Variants of a minibinder against Clostridium PqqD

A tyrosine on an exposed strand is the landmark of this site on coenzyme PQQ synthesis protein D (PqqD) from Clostridium: its backbone paired with a loop of our 92-residue minibinder, while a binder helix also leaned against it. Every structure and binding outcome described here was computed rather than measured.

Target sequence: MLGYNTKVCQSKQIDTADLNGDKVMMNLDKGKYFALNSVGSHIWDMMIEEIYVKDLIKILLKEYNVNKKTCESNVLNYLGVLENEELITIK

Starting binder sequence: QETEFERVVRLIDEAFEEFKRGELVVSILNFDRPPNRPGEPPLPPPGSLEARLLKLKIAITIQIAVLKNRGASKEEVAEFKRLAEEGLKKVQ

The two are predicted to dock like this:
């Protein structure tokens, strides 16, 4: 269950590359290819090691001039998409 | 007992076959779905030949990175790039 107190981390079966500063990647087991935008790529890099969603949000609020509720909603939605595609694991 | 080079070549051959069938998928996963940002080139129209070729180029870029990250020789990387460029010419 993905929430504020969930820990998230990049899945080990994902190969990545950089294309013009953005992350592109594939899940080798499923043969699927993905591309992330610039902010999504930054968030991806924050999950190299296990991190609480709440701590990830705190970092983003310090880095960007963004409304807290909007940031929380967008982060949870984005991580939900990544989890559904098995690009990240949750605890 | 497939080597990393053999696996990368197999995967890219599969991507080219999927491209020919119009089935190659690269999912764009955006944080905060804004319109195109100033200074960034616009994405090509979905389904266009340009968009399909971009997806194929993304797959090739990933496999080049996989080879390099997994210790392929400069000769193996150069050979893969040559094969990929030949394939791109044939589909354009």
């Amino acid at each position: 269950m993905l929430g504020y107190n969930t820990k998230v981390c990049q899945s080990k079966q994902i190969d990545t590359a950089d294309l013009n500063g953005d992350k592109v990647m594939m899940n080798l087991d499923k043969g699927k290819y993905f591309a992330l935008n610039s902010v999504g790529s930054h968030i991806w890099d924050m999950m190299i090691e296990e991190i609480y969603v709440k701590d990830l949000i705190k970092i983003l609020l310090k880095e960007y001039n963004v409304n807290k509720k909007t940031c929380e909603s967008n982060v949870l939605n984005y991580l939900g998409v990544l989890e559904n595609e098995e690009l990240i694991t949750i605890k | 007992q497939e080597t990393e080079f053999e696996r990368v070549v197999r995967l890219i051959d599969e991507a080219f076959e999927e491209f020919k069938r119009g089935e190659l998928v690269v999912s764009i996963l955006n944080f905060d779905r804004p319109p195109n940002r100033p200074g960034e080139p616009p994405l090509p129209p979905p389904g266009s030949l340009e968009a399909r070729l971009l997806k194929l180029k993304i797959a090739i870029t990933i496999q080049i990175a996989v080879l390099k990250n997994r210790g392929a020789s400069k000769e193996e990387v150069a050979e893969f790039k040559r094969l990929a460029e030949e394939g791109l010419k044939k589909v354009q």

That tyrosine is target Y33. In the starting model, binder residues V26 to F31 ran along target Y33 to N37, with F31 reaching in between the target's helices. The binder's second helix, from I58 to R70, lay across the target's strands, with target L19 near one end and D15 near the other. Each variant was built on, and compared with, the best design up to that point, which I call the parent.

1. The binder with V25E and E40K was predicted to be a far stronger hit than the starting design, and it became the parent. Both positions lie in loops. Residue 25 grazed target Y33 before and after, while K40 brushed target S38 where the glutamate had had no steady partner. Elsewhere, binder R7 met target L28, binder I62 met target D15, and the backbone of binder L29 hydrogen-bonded to target Y78. The faint local contacts hardly explain so large a gain, and neither substitution can take the credit alone.

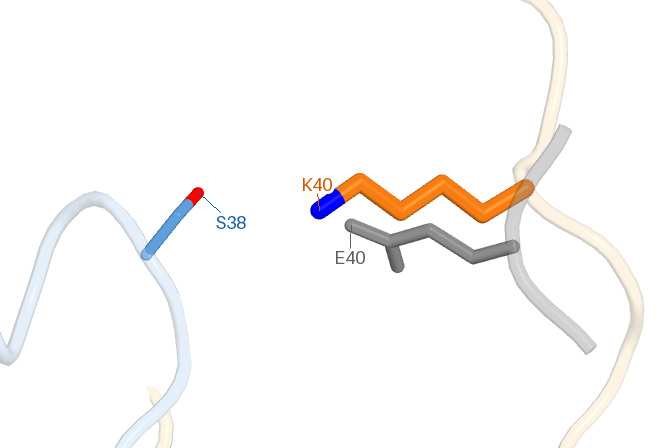
E40K beside target S38, with the old side chain in gray, the new one in orange and the target in blue. In every panel, a dashed line is a polar contact in that particular model; the text goes by what most predictions agree on, which may be fewer bonds.

2. The F31P variant was one to drop, with far worse predicted binding. In the parent, this loop phenylalanine nestled among target V39, I43, N74, V75 and Y78, and its backbone hydrogen-bonded to target N37. Proline reached only V39, G40 and Y78, and the bond disappeared. A short ring with no amide hydrogen can probably neither fill this largely hydrophobic pocket nor preserve the backbone interaction.

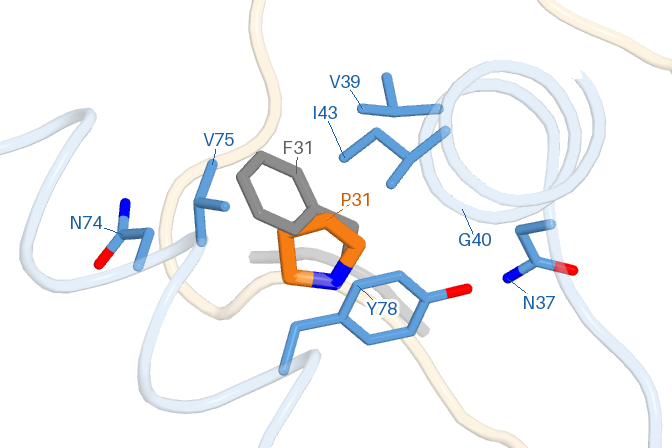
F31P with target N37, V39, G40, I43, N74, V75 and Y78.

3. Set against the parent, I62T came out better in the prediction and was carried forward. On the second helix, isoleucine had spread over target D15 to A17, V24 to M26 and Y33, whereas threonine confined itself to V24, M25 and M26. Binder R70 gained a hydrogen bond to the backbone of target Q13, and binder K40 settled against target S38. A smaller, partly polar side chain may have let the helix seat more comfortably.

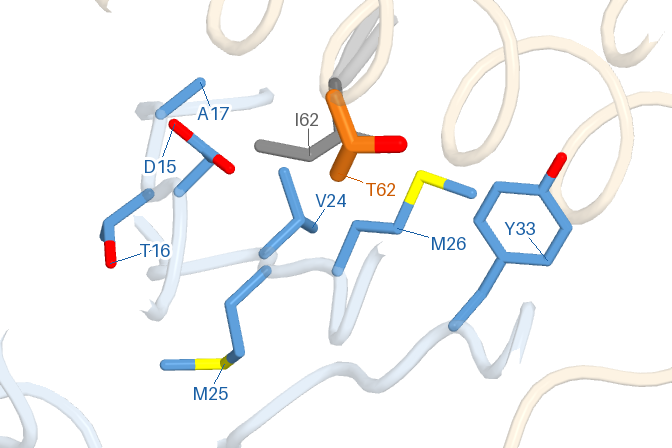
I62T with target D15 to A17, V24 to M26 and Y33.

4. As for the variant with L29I and F31P, it was predicted to bind worse, and the parent stayed. In the binder loop, I29 kept its backbone pairing with target A35 and exchanged contact with target L36 for Y78, V81 and L82, but lost the hydrogen bond to Y78. Proline again gave up much of the pocket. I suspect the proline, given variant 2; since the parents differed, the milder loss does not show that isoleucine helped.

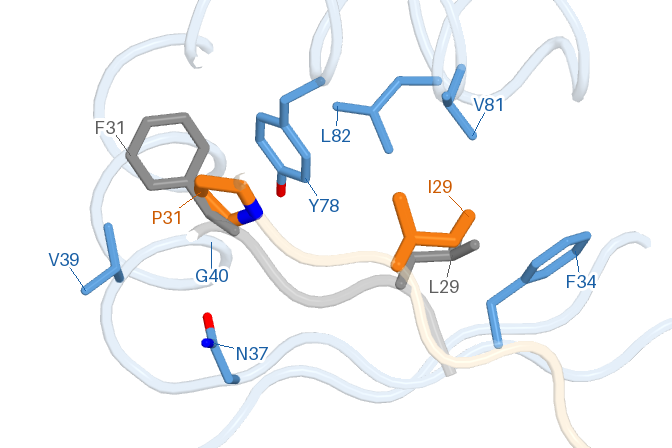
L29I and F31P with target F34, N37, V39, G40, Y78, V81 and L82.

5. As I read the prediction, E4L was a gain for binding, and it joined the parent. This position on the first helix only skimmed target L28 with either side chain. Binder V66 picked up target M26, while binder K40 eased away from target S38. Removing a charge beside a hydrophobic residue may have helped, but the direct contacts offer little explanation.

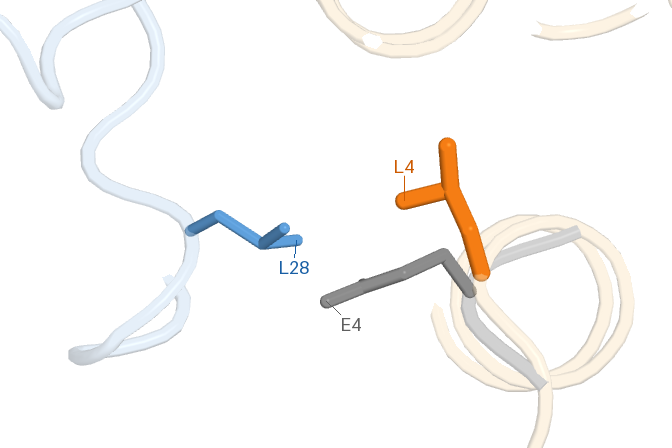
E4L beside target L28.

6. The predicted affinity with R37Q and V66A roughly equalled the parent's, so neither was kept. Loop residue 37 went from no steady contact to a light touch on target S38. On the second helix, alanine retained target D15 but let go of M26 and L28. New contacts from binder L11, L24 and K57, to target L28, Y33 and L19 respectively, may have made up the difference.

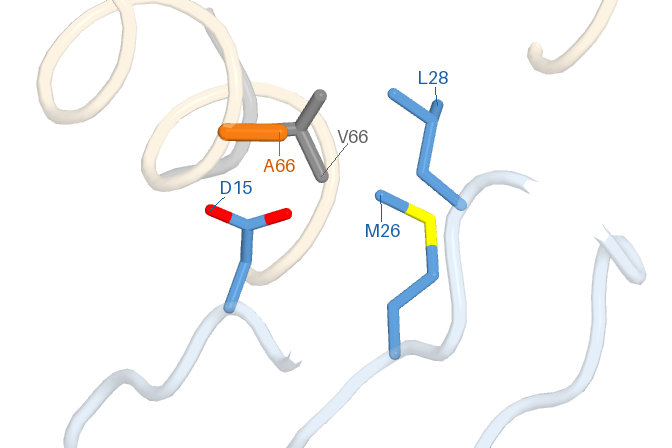
V66A with target D15, M26 and L28.

7. The binder with S27E was modelled as a hit comparable to the parent and was not taken forward. Either residue at this loop position paired with the backbone of target Y33 and A35 and rested against F34. Main-chain bonding probably explains the tolerance, even though the new carboxylate sat near the like charge of target E85.

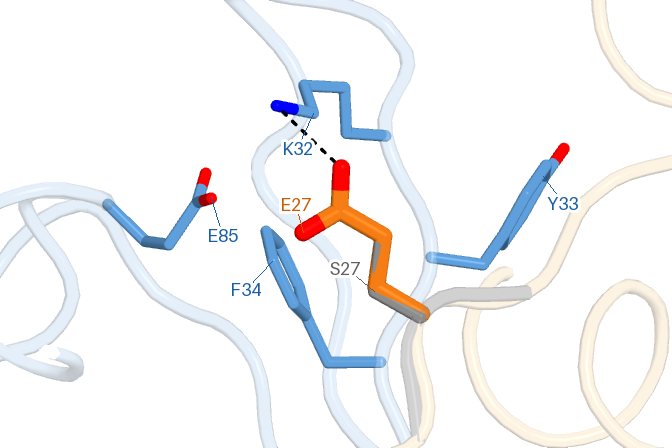
S27E with target K32, Y33, F34 and E85.

8. The Q63W variant was set aside, being predicted to bind worse. On the second helix, glutamine had both touched and hydrogen-bonded to target Y33. Tryptophan did the same and also covered target M26 and L28, but L28 lost its contact with binder V66 and its backbone hydrogen bond from binder R7. The bulky indole seems to have won surface at its neighbours' expense.

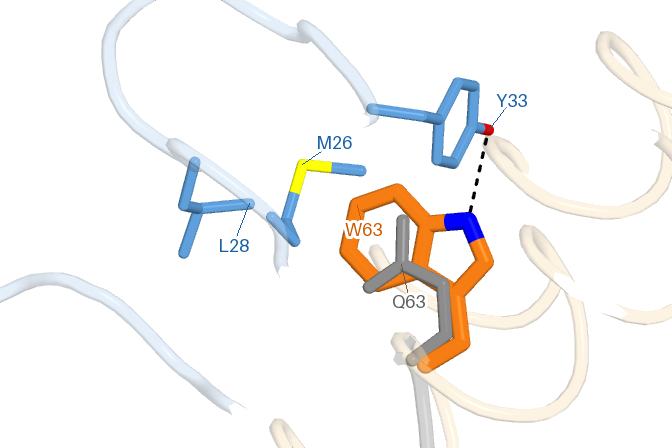
Q63W with target M26, L28 and Y33.

9. Compared with the parent, T62V with N69Y was computed to bind worse and was discarded. Valine kept the threonine's contacts and added target Y33. Farther along the helix, tyrosine replaced the asparagine's hydrogen bond to target D15 with a glancing touch. Losing that bond is a plausible cost, as is returning position 62 to a purely hydrophobic side chain, but this pair cannot separate the two.

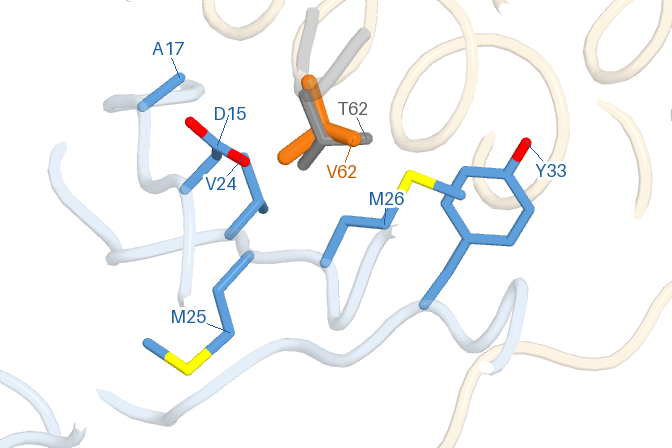
T62V with target D15, A17, V24 to M26 and Y33.

10. With L24A, the upshot was far worse predicted binding, so the leucine stayed. This loop residue had only grazed target Y33, and alanine made no lasting contact. The effects spread, however: binder T62 and V66 both lost target M26, which binder Q63 picked up, and binder L29 lost its hydrogen bond to target Y78. I would infer that L24 helps hold loop and helix in register, since its direct contact seems too slight to account for the loss.

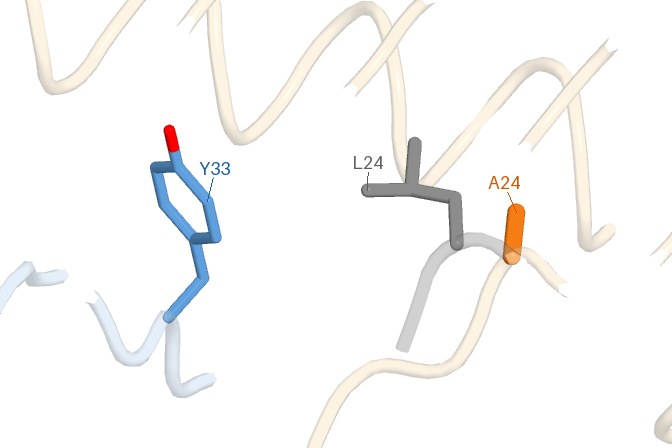
L24A beside target Y33.

11. I read A59R with A65Y as a predicted loss for binding, and the parent was unchanged. Both sit on the second helix. Arginine lay against target Y33 as alanine had, while tyrosine turned light touches on target D15, T16 and A17 into firmer contact with A17. Binder V66 lost target M26. Extra bulk may have propped the helix away from the strands, though either substitution could be responsible.

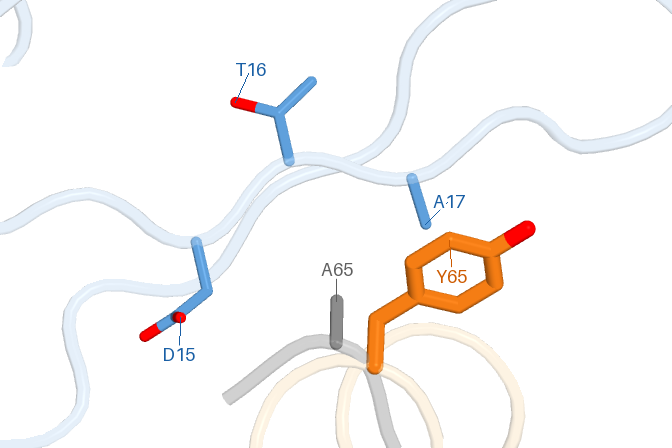
A65Y with target D15, T16 and A17.

12. The affinity computed for L4I was about that of the parent, which kept its leucine. Both isomers just reached target L28 from the first helix. The hydrogen bond from binder R7 to the L28 backbone disappeared without evident cost. Branching apparently mattered little at this peripheral position.

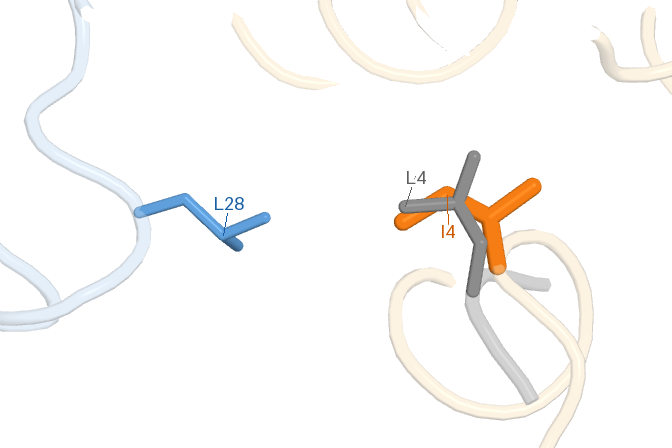
L4I beside target L28.

13. The binder with I58W and A65V was predicted to be a far weaker hit and went no further. On the second helix, isoleucine had sat against target L19 and V24; tryptophan kept V24 but traded L19 for A35. Valine pressed on target A17. Binder T62 lost target V24, and binder L29 lost its bond to target Y78, although binder K40 found target N20. Crowding under the helix is a reasonable guess, with the blame unresolved between the two enlargements.

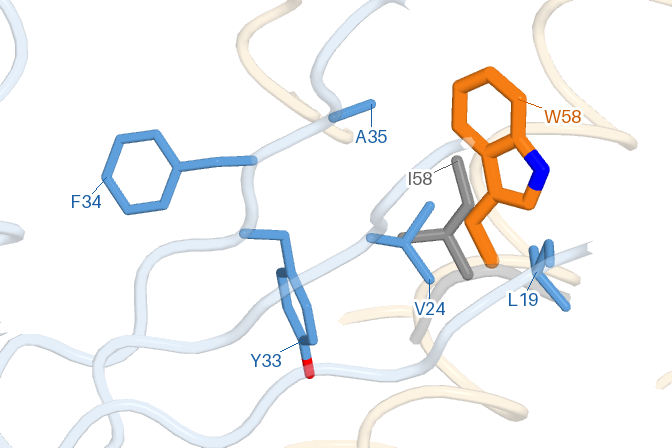
I58W with target L19, V24, Y33, F34 and A35.

14. The T61F variant was dropped for worse predicted binding. Threonine, on the second helix, had hovered at the edge of target A17, D18, L19 and V24. Phenylalanine settled onto L19, and binder I58 lost its own contact there. The ring appears to have displaced a neighbour that already suited this patch.

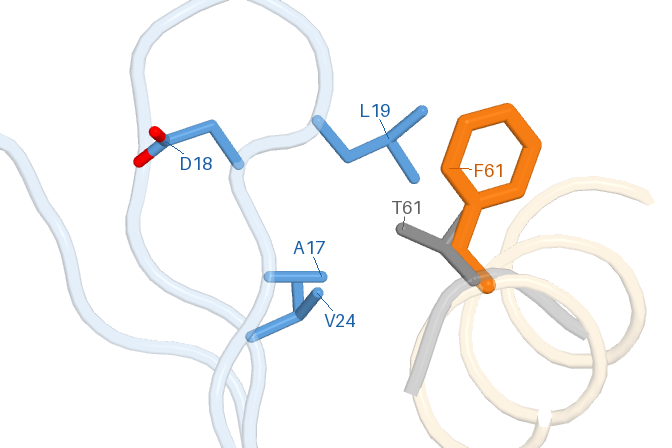
T61F with target A17, D18, L19 and V24.

15. Against the parent, V66I with N69L came out far worse in the prediction and was not retained. Isoleucine touched the same target residues as valine, namely D15, M26 and L28. Leucine, a turn along the helix, lay against D15 but could not hydrogen-bond to it. Binder T62 also shifted from target V24 toward Y33. Covering a carboxylate with hydrocarbon is probably unfavourable, though the added bulk at 66 may have contributed too.

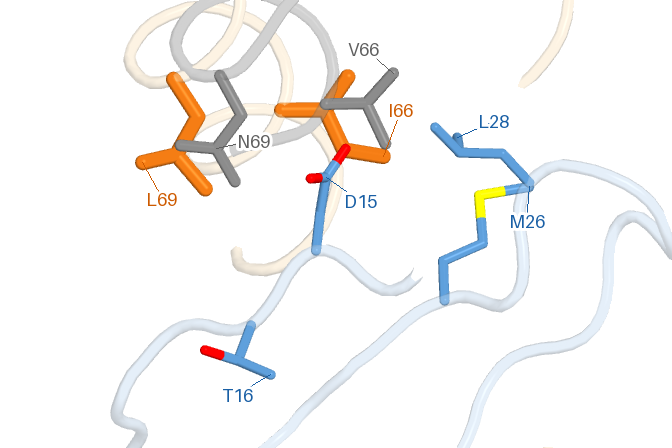
V66I and N69L with target D15, T16, M26 and L28.

16. For R70E, the verdict was far worse predicted binding, and arginine stayed. From the second helix it had formed a salt bridge with target D15, hydrogen-bonded to the backbone of target Q13 and leaned on target L28. Glutamate gave up all of these and put a negative charge beside D15. Turning attraction into repulsion is the likeliest explanation.

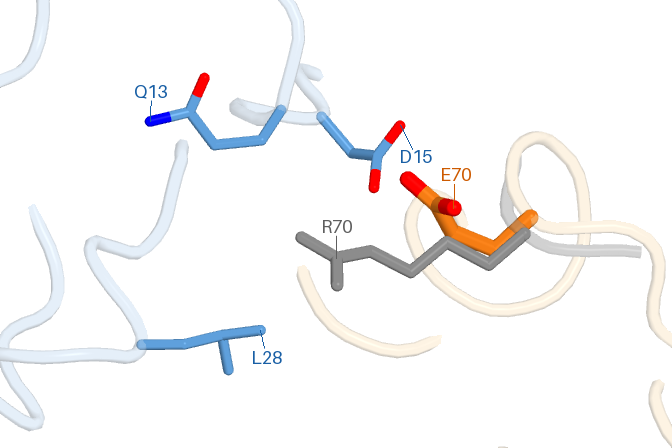
R70E with target Q13, D15 and L28.

17. To my eye, L11Y was a non-event for predicted binding, and it was not adopted. Leucine on the first helix had lightly brushed target M26, L28 and Y33. Tyrosine made fuller contact with target M26, L28 and G31 and hydrogen-bonded to the L28 backbone. The cost of taking its hydroxyl out of water may have cancelled the benefit.

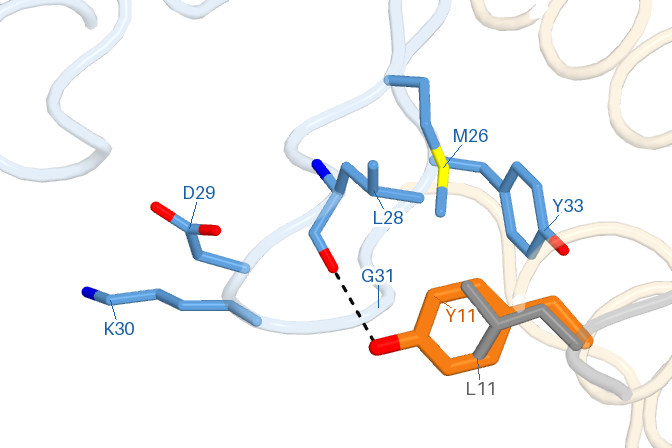
L11Y with target M26, L28 to G31 and Y33.

18. The affinity expected from E25A with V66L trailed the parent's by a wide margin, so the parent stood. Loop residue 25 skimmed target Y33 either way. On the helix, leucine kept target D15 and L28 but lost M26, as did binder T62, and binder L29 lost its bond to target Y78. A size limit at 66 would fit variants 6 and 15, but removing the glutamate introduced in variant 1 could matter as much.

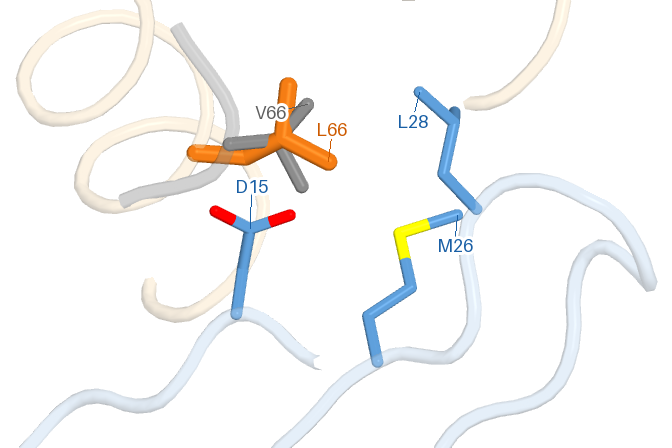
V66L with target D15, M26 and L28.

The best design overall was variant 5, which carried E4L, V25E, E40K and I62T. It was predicted to bind far better than the start, and its interface was modelled with confidence.

Final binder sequence: QETLFERVVRLIDEAFEEFKRGELEVSILNFDRPPNRPGKPPLPPPGSLEARLLKLKIAITTQIAVLKNRGASKEEVAEFKRLAEEGLKKVQ

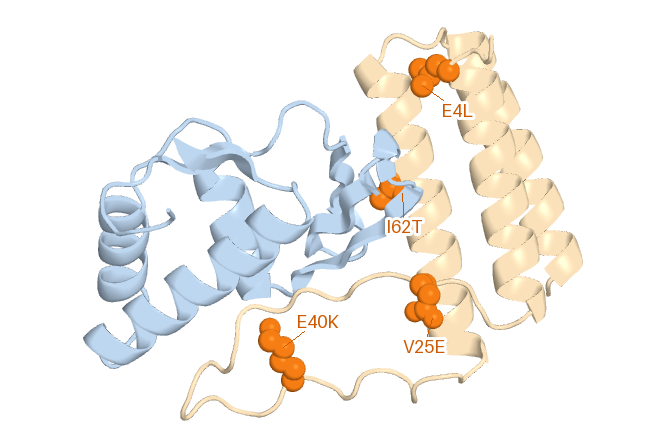
The whole final complex, with the target in pale blue, the binder in pale orange and the side chains that differ from the start as orange spheres.

For this target, the predictions favor a binder loop that pairs with target Y33 and A35 through the backbone of positions 27 and 29, then sets a phenylalanine at 31 into the pocket between the helices. They also favor leucine at binder position 24, despite its slight contact, and E25 and K40 taken together. On the binder's first helix, leucine or isoleucine suited position 4 better than glutamate, while position 11 accepted leucine or tyrosine.

Along the binder's second helix, the predictions favor modest side chains over the target's strands: isoleucine at 58 against target L19 and V24, threonine at 61 and 62, glutamine at 63 beside target Y33, and probably small residues at 59, 65 and 66, which were varied only in pairs. Target D15 appears to want polar partners, most clearly arginine at binder position 70 and probably asparagine at 69. The things to avoid are proline at binder position 31, trimming binder L24, a negative charge facing target D15, and large aromatics on the contact face of the second helix, where new contacts repeatedly came at the cost of existing ones.